Scientist: The target is a Roadblock/LAMTOR2 domain-containing protein from Deinococcales, possibly just one domain of it. The site combines strands and loops with parts of nearby helices, and the binder is a nanobody.

The target sequence is MDVRDILKDVAQIKGITAAAVVSLEGFVIESTSNGDAAVDLDFLGGVASSSATSAQSLIDAFGKGKMNHMMIEFDEGPVLMSTLGDFMLLTTLESAQDLGRVRFQLKKFLPQLSSALQA

The starting binder is QVQLVESGGGLVQPGGSLRLSCAASGFTPDFALANWYRQVPGQGLEWVTSIYSSGKTKYADSVKGRFTVSRDNPKSTVSLQMNSLKPEDTGVYYCMAYIYSPTLSRHWGQGTQVTVSS

The two are predicted to dock like this:
């Protein structure tokens, strides 16, 4: 399965409104949505990249290794970022109530994405 | 290994035009995104423009209306038409692309020099 196929499966997780693979520079390289996405994914890709860089600087200051996951909660539901080597999986969720379940269901997809991204 | 190769750089007077090309050596790649960056003397590496496989384009504010990125052949050549060139456009221009081969990975070219001087 390639990245495009895996993202389609990720977007089918209940509670996810959109999914994207984002580069370190903030480019949204591949994306998919459930048709109800109200969020500008290109804008969020840039924010996600900048936020991840800032978070990693904080983690470096504490000597705590690499960022694995980061969540940013908006008024219109959260965004979850998951590190995949030189890329990130960006997912938008309908509600913060879905976060635990979505993170659990994502566990099987993250290794698949890492392999497809040569991470 | 995919190798990106830039061409078309040179010396041009202010107000002039150049057309840069970026091609993959060895095979026709399936790219998701191609970019042009530049290294201007005394400044860091600067993003200039992007073109997605869909044909969607984006431009840095400093080049909007003067530069046009395009795909000249299906998935093998990306071009940058640079018009109304200014001395501040002087620099080394690099292409960078995200390519399926078969996994998605990032590739840089070696760069081509653009000099805008009277």
């Amino acid at each position: 399965m390639d990245v495009r196929d895996i993202l389609k499966d990720v977007a089918q997780i209940k509670g996810i409104t959109a999914a994207a693979v984002v580069s370190l520079e903030g480019f949204v390289i591949e994306s998919t949505s459930n048709g109800d996405a109200a969020v500008d994914l290109d804008f969020l890709g840039g924010v996600a990249s900048s936020s991840a860089t800032s978070a990693q600087s904080l983690i470096d200051a504490f000597g705590k290794g690499k960022m694995n996951h980061m969540m940013i909660e908006f008024d219109e539901g959260p965004v979850l970022m998951s590190t995949l080597g030189d890329f990130m999986l960006l997912t938008t969720l309908e509600s913060a109530q879905d976060l635990g379940r979505v993170r659990f269901q994502l566990k099987k997809f993250l290794p698949q994405l890492s392999s497809a991204l040569q991470a | 290994q995919v190798q990106l190769v830039e061409s078309g750089g040179g010396l041009v007077q202010p107000g002039g035009s150049l057309r840069l090309s970026c091609a993959a050596s060895g095979f026709t790649p399936d790219f998701a995104l191609a970019n042009w960056y530049r290294q201007v003397p005394g400044q860091g590496l600067e993003w200039v423009t992007s073109i997605y496989s869909s044909g969607k384009t984006k431009y840095a504010d400093s080049v909007k209306g003067r530069f046009t990125v395009s795909r000249d052949n299906p998935k093998s050549t990306v071009s940058l038409q640079m018009n109304s060139l200014k001395p501040e456009d002087t620099g080394v221009y690099y292409c960078m692309a995200y390519i399926y081969s078969p996994t998605l990975s990032r590739h840089w070219g070696q760069g081509t020099q653009v000099t805008v001087s009277s």

Colleague: Every structure and outcome here is a prediction from modelled complexes, with nothing measured. Numbering runs sequentially along each chain, without an antibody scheme.

Scientist: Could the binder mutation p.Tyr52Arg, in CDR2, give a tighter hold on the target?

Colleague: No, the predicted hold stays similar. Tyrosine only grazes target Phe27 and Val28, while arginine packs against Val28 and forms a salt bridge with target Asp42. Binder Lys58 loses its own bridge to Asp42, so the exchange may cancel out. The starting binder remains the parent.

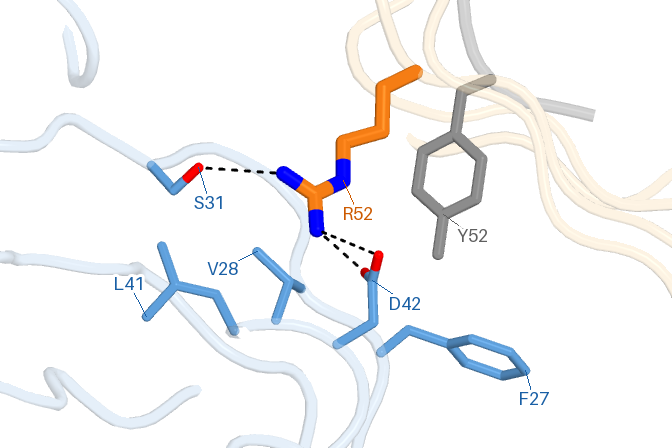
The mutation p.Tyr52Arg near target Phe27, Val28 and Asp42, with the old side chain gray, the new one orange and target residues blue. The close-ups each come from a single predicted structure, whose polar contacts are dashed; the discussion ignores those that don't recur across predictions.

Scientist: Would p.Tyr98Asp, in CDR3, tighten or loosen the grip?

Colleague: Loosen it greatly, the prediction says. Tyr98 rests against target Ser23, Ile29 and Phe87 and hydrogen-bonds to target Glu25. With aspartate, no reliable binding pose emerges. A small acid probably suits neither that greasy patch nor the neighboring glutamate.

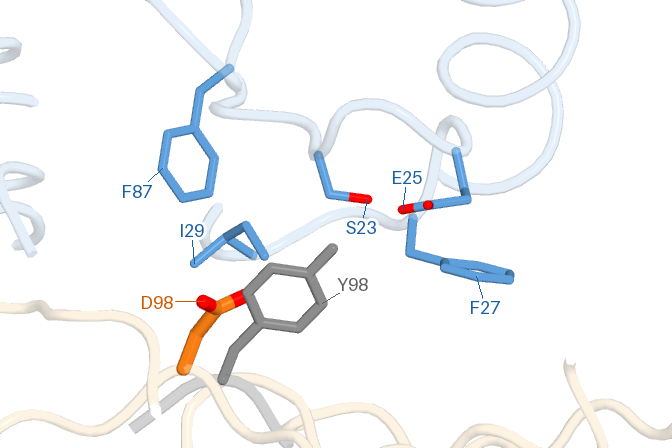
The mutation p.Tyr98Asp near target Glu25, Ile29 and Phe87.

Scientist: Is p.Tyr98Pro an upgrade?

Colleague: No, a large predicted downgrade, again without a dependable pose. Proline is uncharged, but it likely cannot cover the patch as an aromatic ring does, and it constrains the backbone.

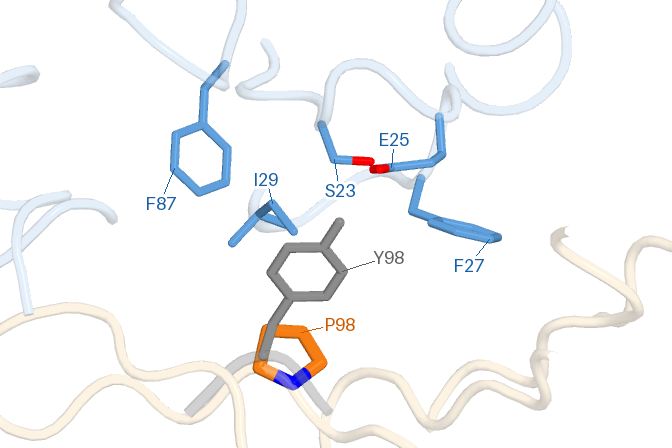
The mutation p.Tyr98Pro near target Ser23, Ile29 and Phe87.

Scientist: Could p.Lys58Leu, in CDR2, strengthen the hold?

Colleague: No, the modelled hold is much the same. Leucine gives up lysine's packing and salt bridge with target Asp42 and finds no lasting contact. Binder Tyr52 gains packing and a hydrogen bond to the backbone of target Val28, which may compensate. Lys58 stays for now.

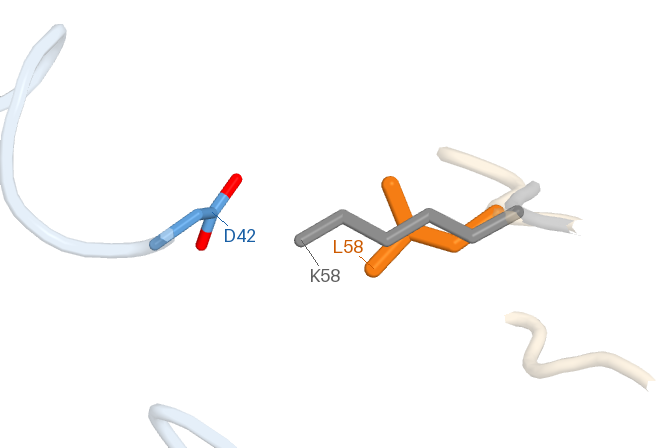
The mutation p.Lys58Leu near target Asp42.

Scientist: Would p.Leu33Phe, in CDR1, tighten or loosen the grip?

Colleague: Loosen it, by the prediction. Leu33 sits against target Phe27, and with phenylalanine the pose becomes uncertain. Both are hydrophobic, so the larger, stiffer ring may simply not fit.

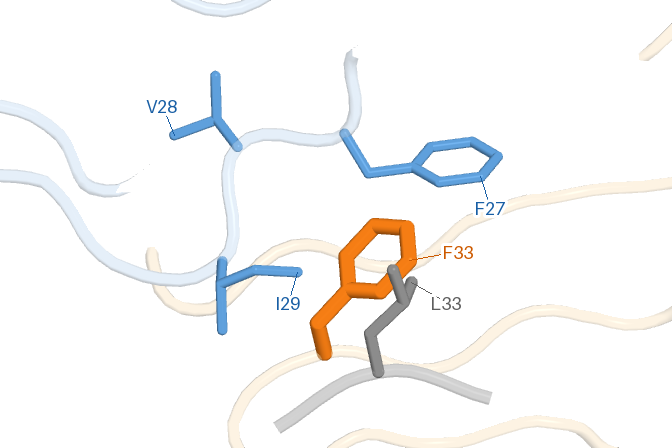
The mutation p.Leu33Phe near target Phe27, Val28 and Ile29.

Scientist: Is p.Ala32Gly, next door, an upgrade?

Colleague: No, more of a predicted sidegrade. Alanine brushes target Ile29 and Glu30, glycine only Glu30. Binder Tyr52 and Ser53 gain contacts while Asn35, Lys58 and Tyr98 lose some, suggesting a rearrangement without net benefit. The parent is unchanged.

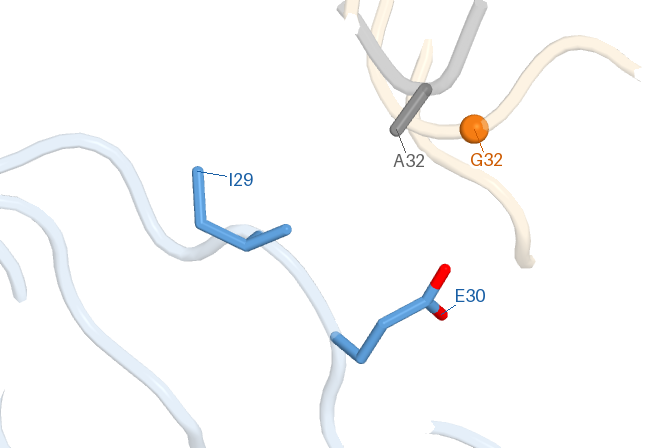
The mutation p.Ala32Gly near target Ile29 and Glu30.

Scientist: Could p.Asp30Glu, in CDR1, give a tighter hold?

Colleague: Yes, a tighter predicted hold. Both acids form a salt bridge with target Arg4, but now binder Leu33 also packs against target Ile29, and binder Leu104 against target Val3. Glutamate's extra reach may let the loops settle more closely while keeping the bridge. This design becomes the parent.

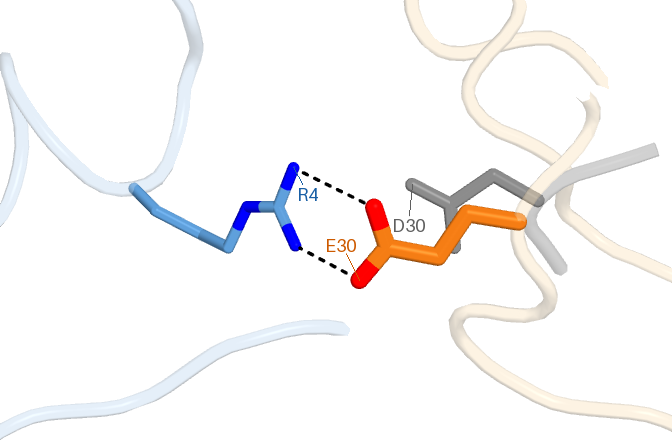
The mutation p.Asp30Glu near target Arg4.

Scientist: Would p.Ser53Ala, in CDR2, tighten or loosen the grip?

Colleague: Neither, in the model. Serine only skims target Glu30 and alanine makes no consistent contact, so the hydroxyl seems to matter little. The parent keeps serine.

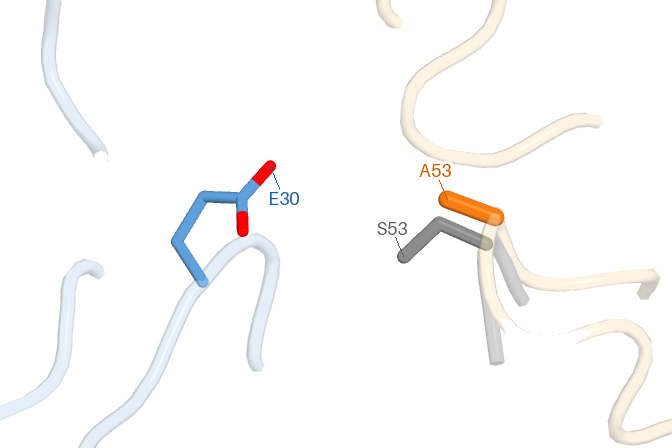
The mutation p.Ser53Ala near target Glu30.

Scientist: Is p.Thr103Arg, in CDR3, an upgrade?

Colleague: Yes, a predicted upgrade. Arginine keeps threonine's packing against target Ala116 and Gln118 and adds a hydrogen bond to the backbone of target Ser115. Carbonyls at a helix end often welcome a long, positively charged donor, which may explain the gain. It joins the parent.

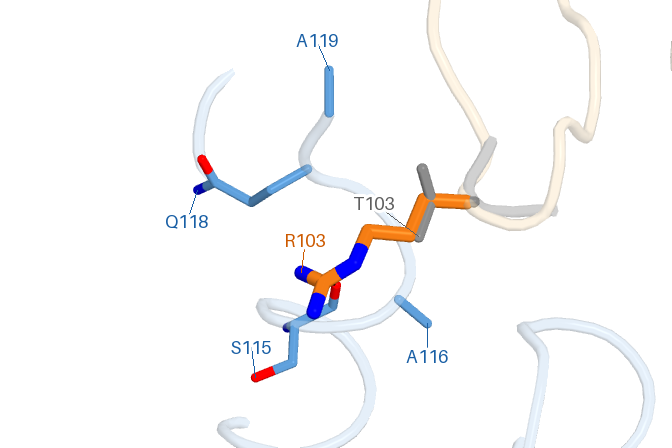
The mutation p.Thr103Arg near target Ser115, Ala116 and Gln118.

Scientist: Could p.Lys58Tyr and p.Tyr98Phe together give a tighter hold?

Colleague: Yes, the computed hold is tighter. Tyr58 hydrogen-bonds to target Asp42 in place of lysine's packing and salt bridge. Phe98 loses the parent's hydrogen bonds to target Ser23 and Glu25 but still packs against Ser23, Ile29 and Phe87, so the ring appears to matter more than the hydroxyl. Neither mutation can be credited alone, and both enter the parent.

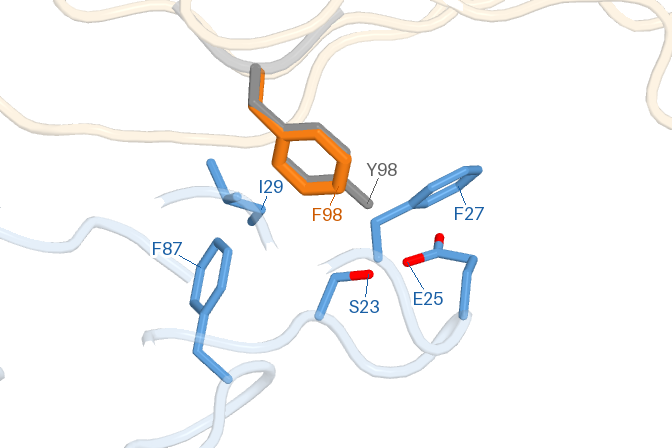
The mutation p.Tyr98Phe near target Ser23, Glu25, Ile29 and Phe87.

Scientist: Would p.Tyr100Arg, in CDR3, tighten or loosen the grip?

Colleague: Loosen it sharply, as modelled. Tyr100 lies against target Asp2, Val3, Arg4 and Glu30, hydrogen-bonding to that glutamate. Arginine forms a salt bridge with it, but loses Asp2 and Val3 and brings positive charge close to Arg4. Repulsion and lost packing probably outweigh the bridge.

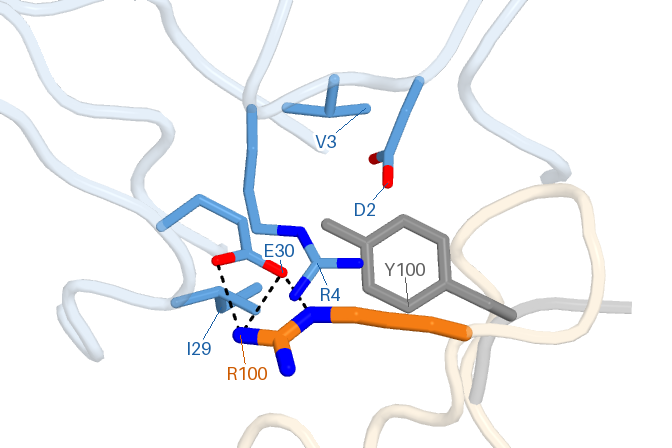
The mutation p.Tyr100Arg near target Asp2, Val3, Arg4 and Glu30.

Scientist: Is p.Ser105Met, also in CDR3, an upgrade?

Colleague: No, a predicted downgrade. Both residues touch target Gln118, but binder Leu104 loses its backbone-to-backbone hydrogen bond with that residue. The added bulk may push the chains apart.

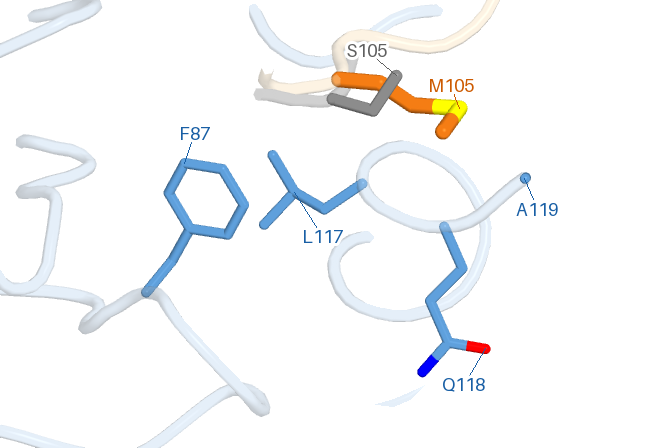
The mutation p.Ser105Met near target Leu117 and Gln118.

Scientist: Could p.Tyr58His with p.Leu104Tyr give a tighter hold?

Colleague: No, a far looser predicted hold, with no trustworthy pose. In the parent, Tyr58 bonds to target Asp42, while Leu104 nestles against target Val3, Ile29 and Leu117 and pairs its backbone with Ala116 and Gln118. Tyrosine might crowd that space, or histidine fall short of Asp42, but the effects cannot be separated.

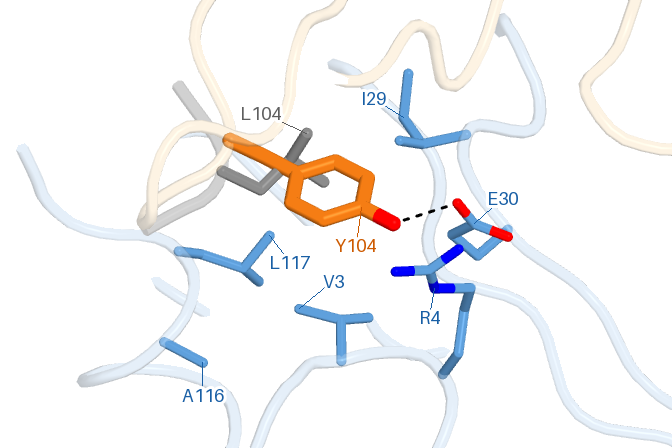
The mutation p.Leu104Tyr near target Val3, Ile29, Ala116 and Leu117.

Scientist: Would p.Tyr52Leu with p.Tyr100Phe tighten or loosen the grip?

Colleague: A much looser grip is expected, and the model cannot place the binder reliably. Tyr52 has only glancing contacts, whereas phenylalanine at 100 lacks the hydroxyl that bonds to target Glu30. That loss is a plausible cause, though the leucine may contribute.

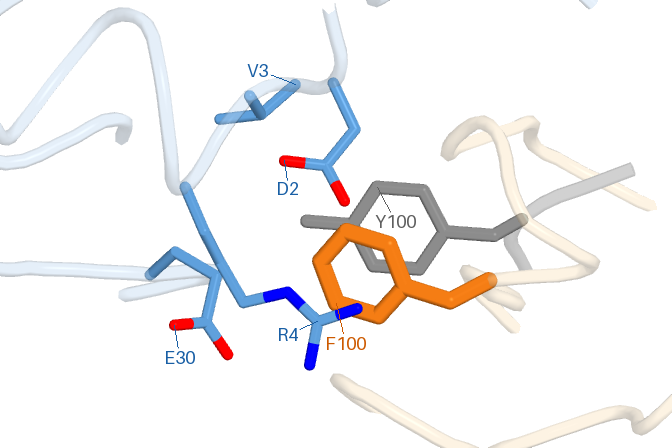
The mutation p.Tyr100Phe near target Val3, Arg4 and Glu30.

Scientist: Is p.Phe98Leu with p.Arg103Lys an upgrade?

Colleague: No, a steep predicted downgrade, without a convincing pose. Leucine removes the ring lying against target Ile29 and Phe87, and lysine may not reproduce arginine's bond to the backbone of target Ser115. The result echoes the other designs lacking an aromatic residue at 98, but either mutation could be responsible.

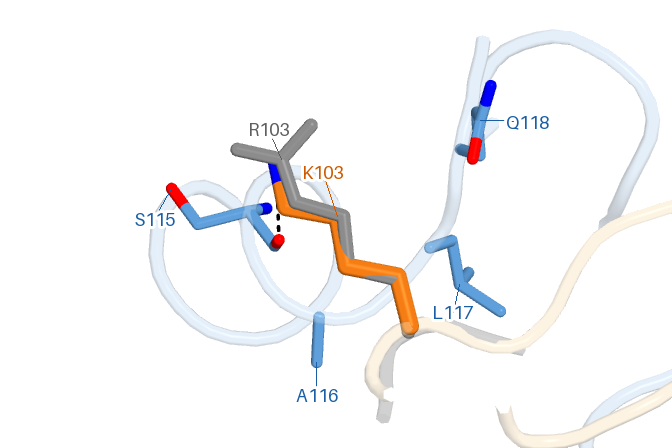
The mutation p.Arg103Lys near target Ser115, Ala116 and Gln118.

Scientist: Could p.Arg106Lys, in CDR3, strengthen the hold?

Colleague: No, the predicted hold stays similar. Arginine forms salt bridges with target Glu25 and Asp86, lysine only with Glu25. A positive charge there seems sufficient, though the parent retains arginine.

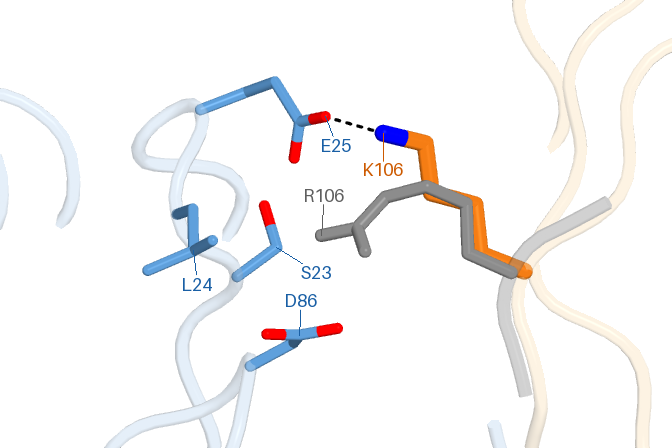
The mutation p.Arg106Lys near target Glu25 and Asp86.

Scientist: Would p.Asn35Asp, in CDR1, tighten or loosen the grip?

Colleague: Loosen it severely, the prediction says. Both residues pack against target Phe27, and binder Tyr52 even gains contact with target Val28, so the contacts don't explain it. Burying a negative charge against an aromatic ring may be the cost.

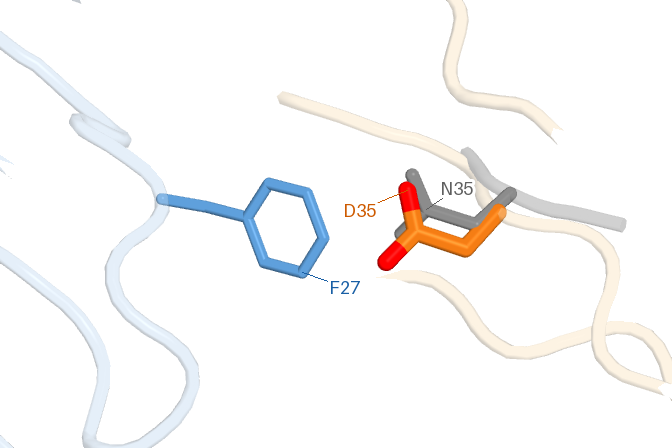
The mutation p.Asn35Asp near target Phe27.

Scientist: Is p.Ser105Thr an upgrade?

Colleague: No, a computed downgrade. Threonine still touches target Gln118, but binder Arg103 loses its packing against Ala116 and Gln118. As with methionine, a larger side chain here seems to disturb a neighbor.

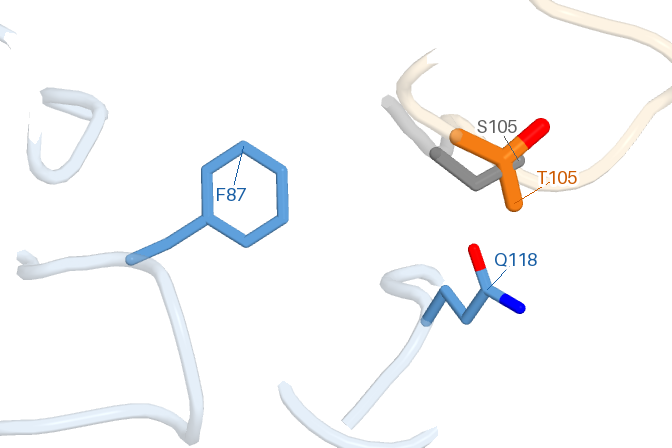
The mutation p.Ser105Thr near target Phe87 and Gln118.

Scientist: Could p.Arg103Ile with p.Ser105Thr give a tighter hold?

Colleague: No, a far looser predicted hold. Ile103 packs against target Leu117 and Gln118, giving up Ala116 and the bond to Ser115. Thr105 shifts to target Ala119, and binder Leu104 loses its backbone bond with Gln118. Threonine alone costs less, so replacing the arginine probably adds to the damage.

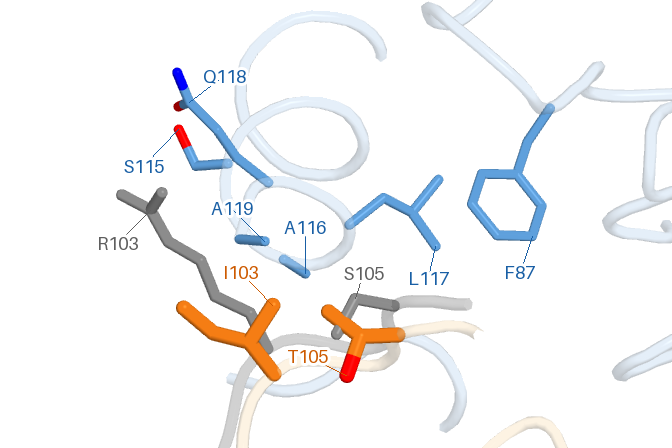
The mutations p.Arg103Ile and p.Ser105Thr near target Ser115, Leu117, Gln118 and Ala119.

Scientist: Which design comes out best overall?

Colleague: The parent carrying p.Asp30Glu, p.Lys58Tyr, p.Tyr98Phe and p.Thr103Arg. It is predicted to bind far better than the start, with a confidently modelled interface.

Its sequence is QVQLVESGGGLVQPGGSLRLSCAASGFTPEFALANWYRQVPGQGLEWVTSIYSSGKTYYADSVKGRFTVSRDNPKSTVSLQMNSLKPEDTGVYYCMAFIYSPRLSRHWGQGTQVTVSS

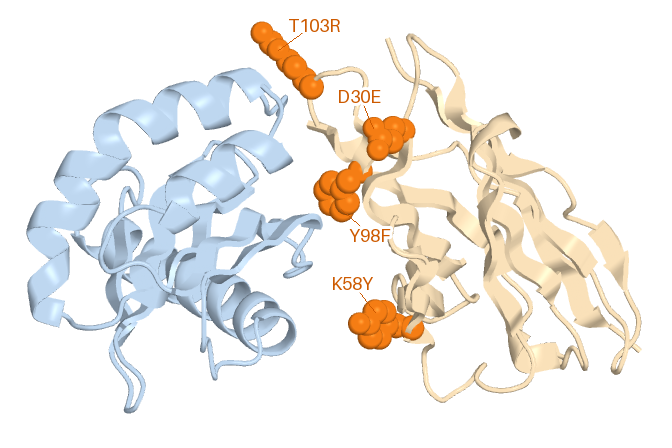
The whole final complex, with the target pale blue, the binder pale orange and the side chains that differ from the start as orange spheres.

Scientist: So what does this target want from a binder?

Colleague: The predictions favor a snug hydrophobic center: an aromatic ring at binder position 98 against target Ile29 and Phe87, leucine at 104 against Val3, Ile29 and Leu117, and Leu33 with neutral Asn35 against Phe27.

Around it, they favor glutamate at binder position 30 for target Arg4, tyrosine at 100 for target Glu30, arginine at 103 for the backbone of target Ser115, and a positive charge at 106 for target Glu25. Position 58 is more tolerant, with tyrosine bonding to target Asp42 in the best design. Serine at 105 appears to leave room for CDR3 to pair with the target's tail.

They disfavor aspartate at binder position 35, aspartate or proline at 98, arginine at 100 beside target Arg4, and extra bulk at 33 or 105.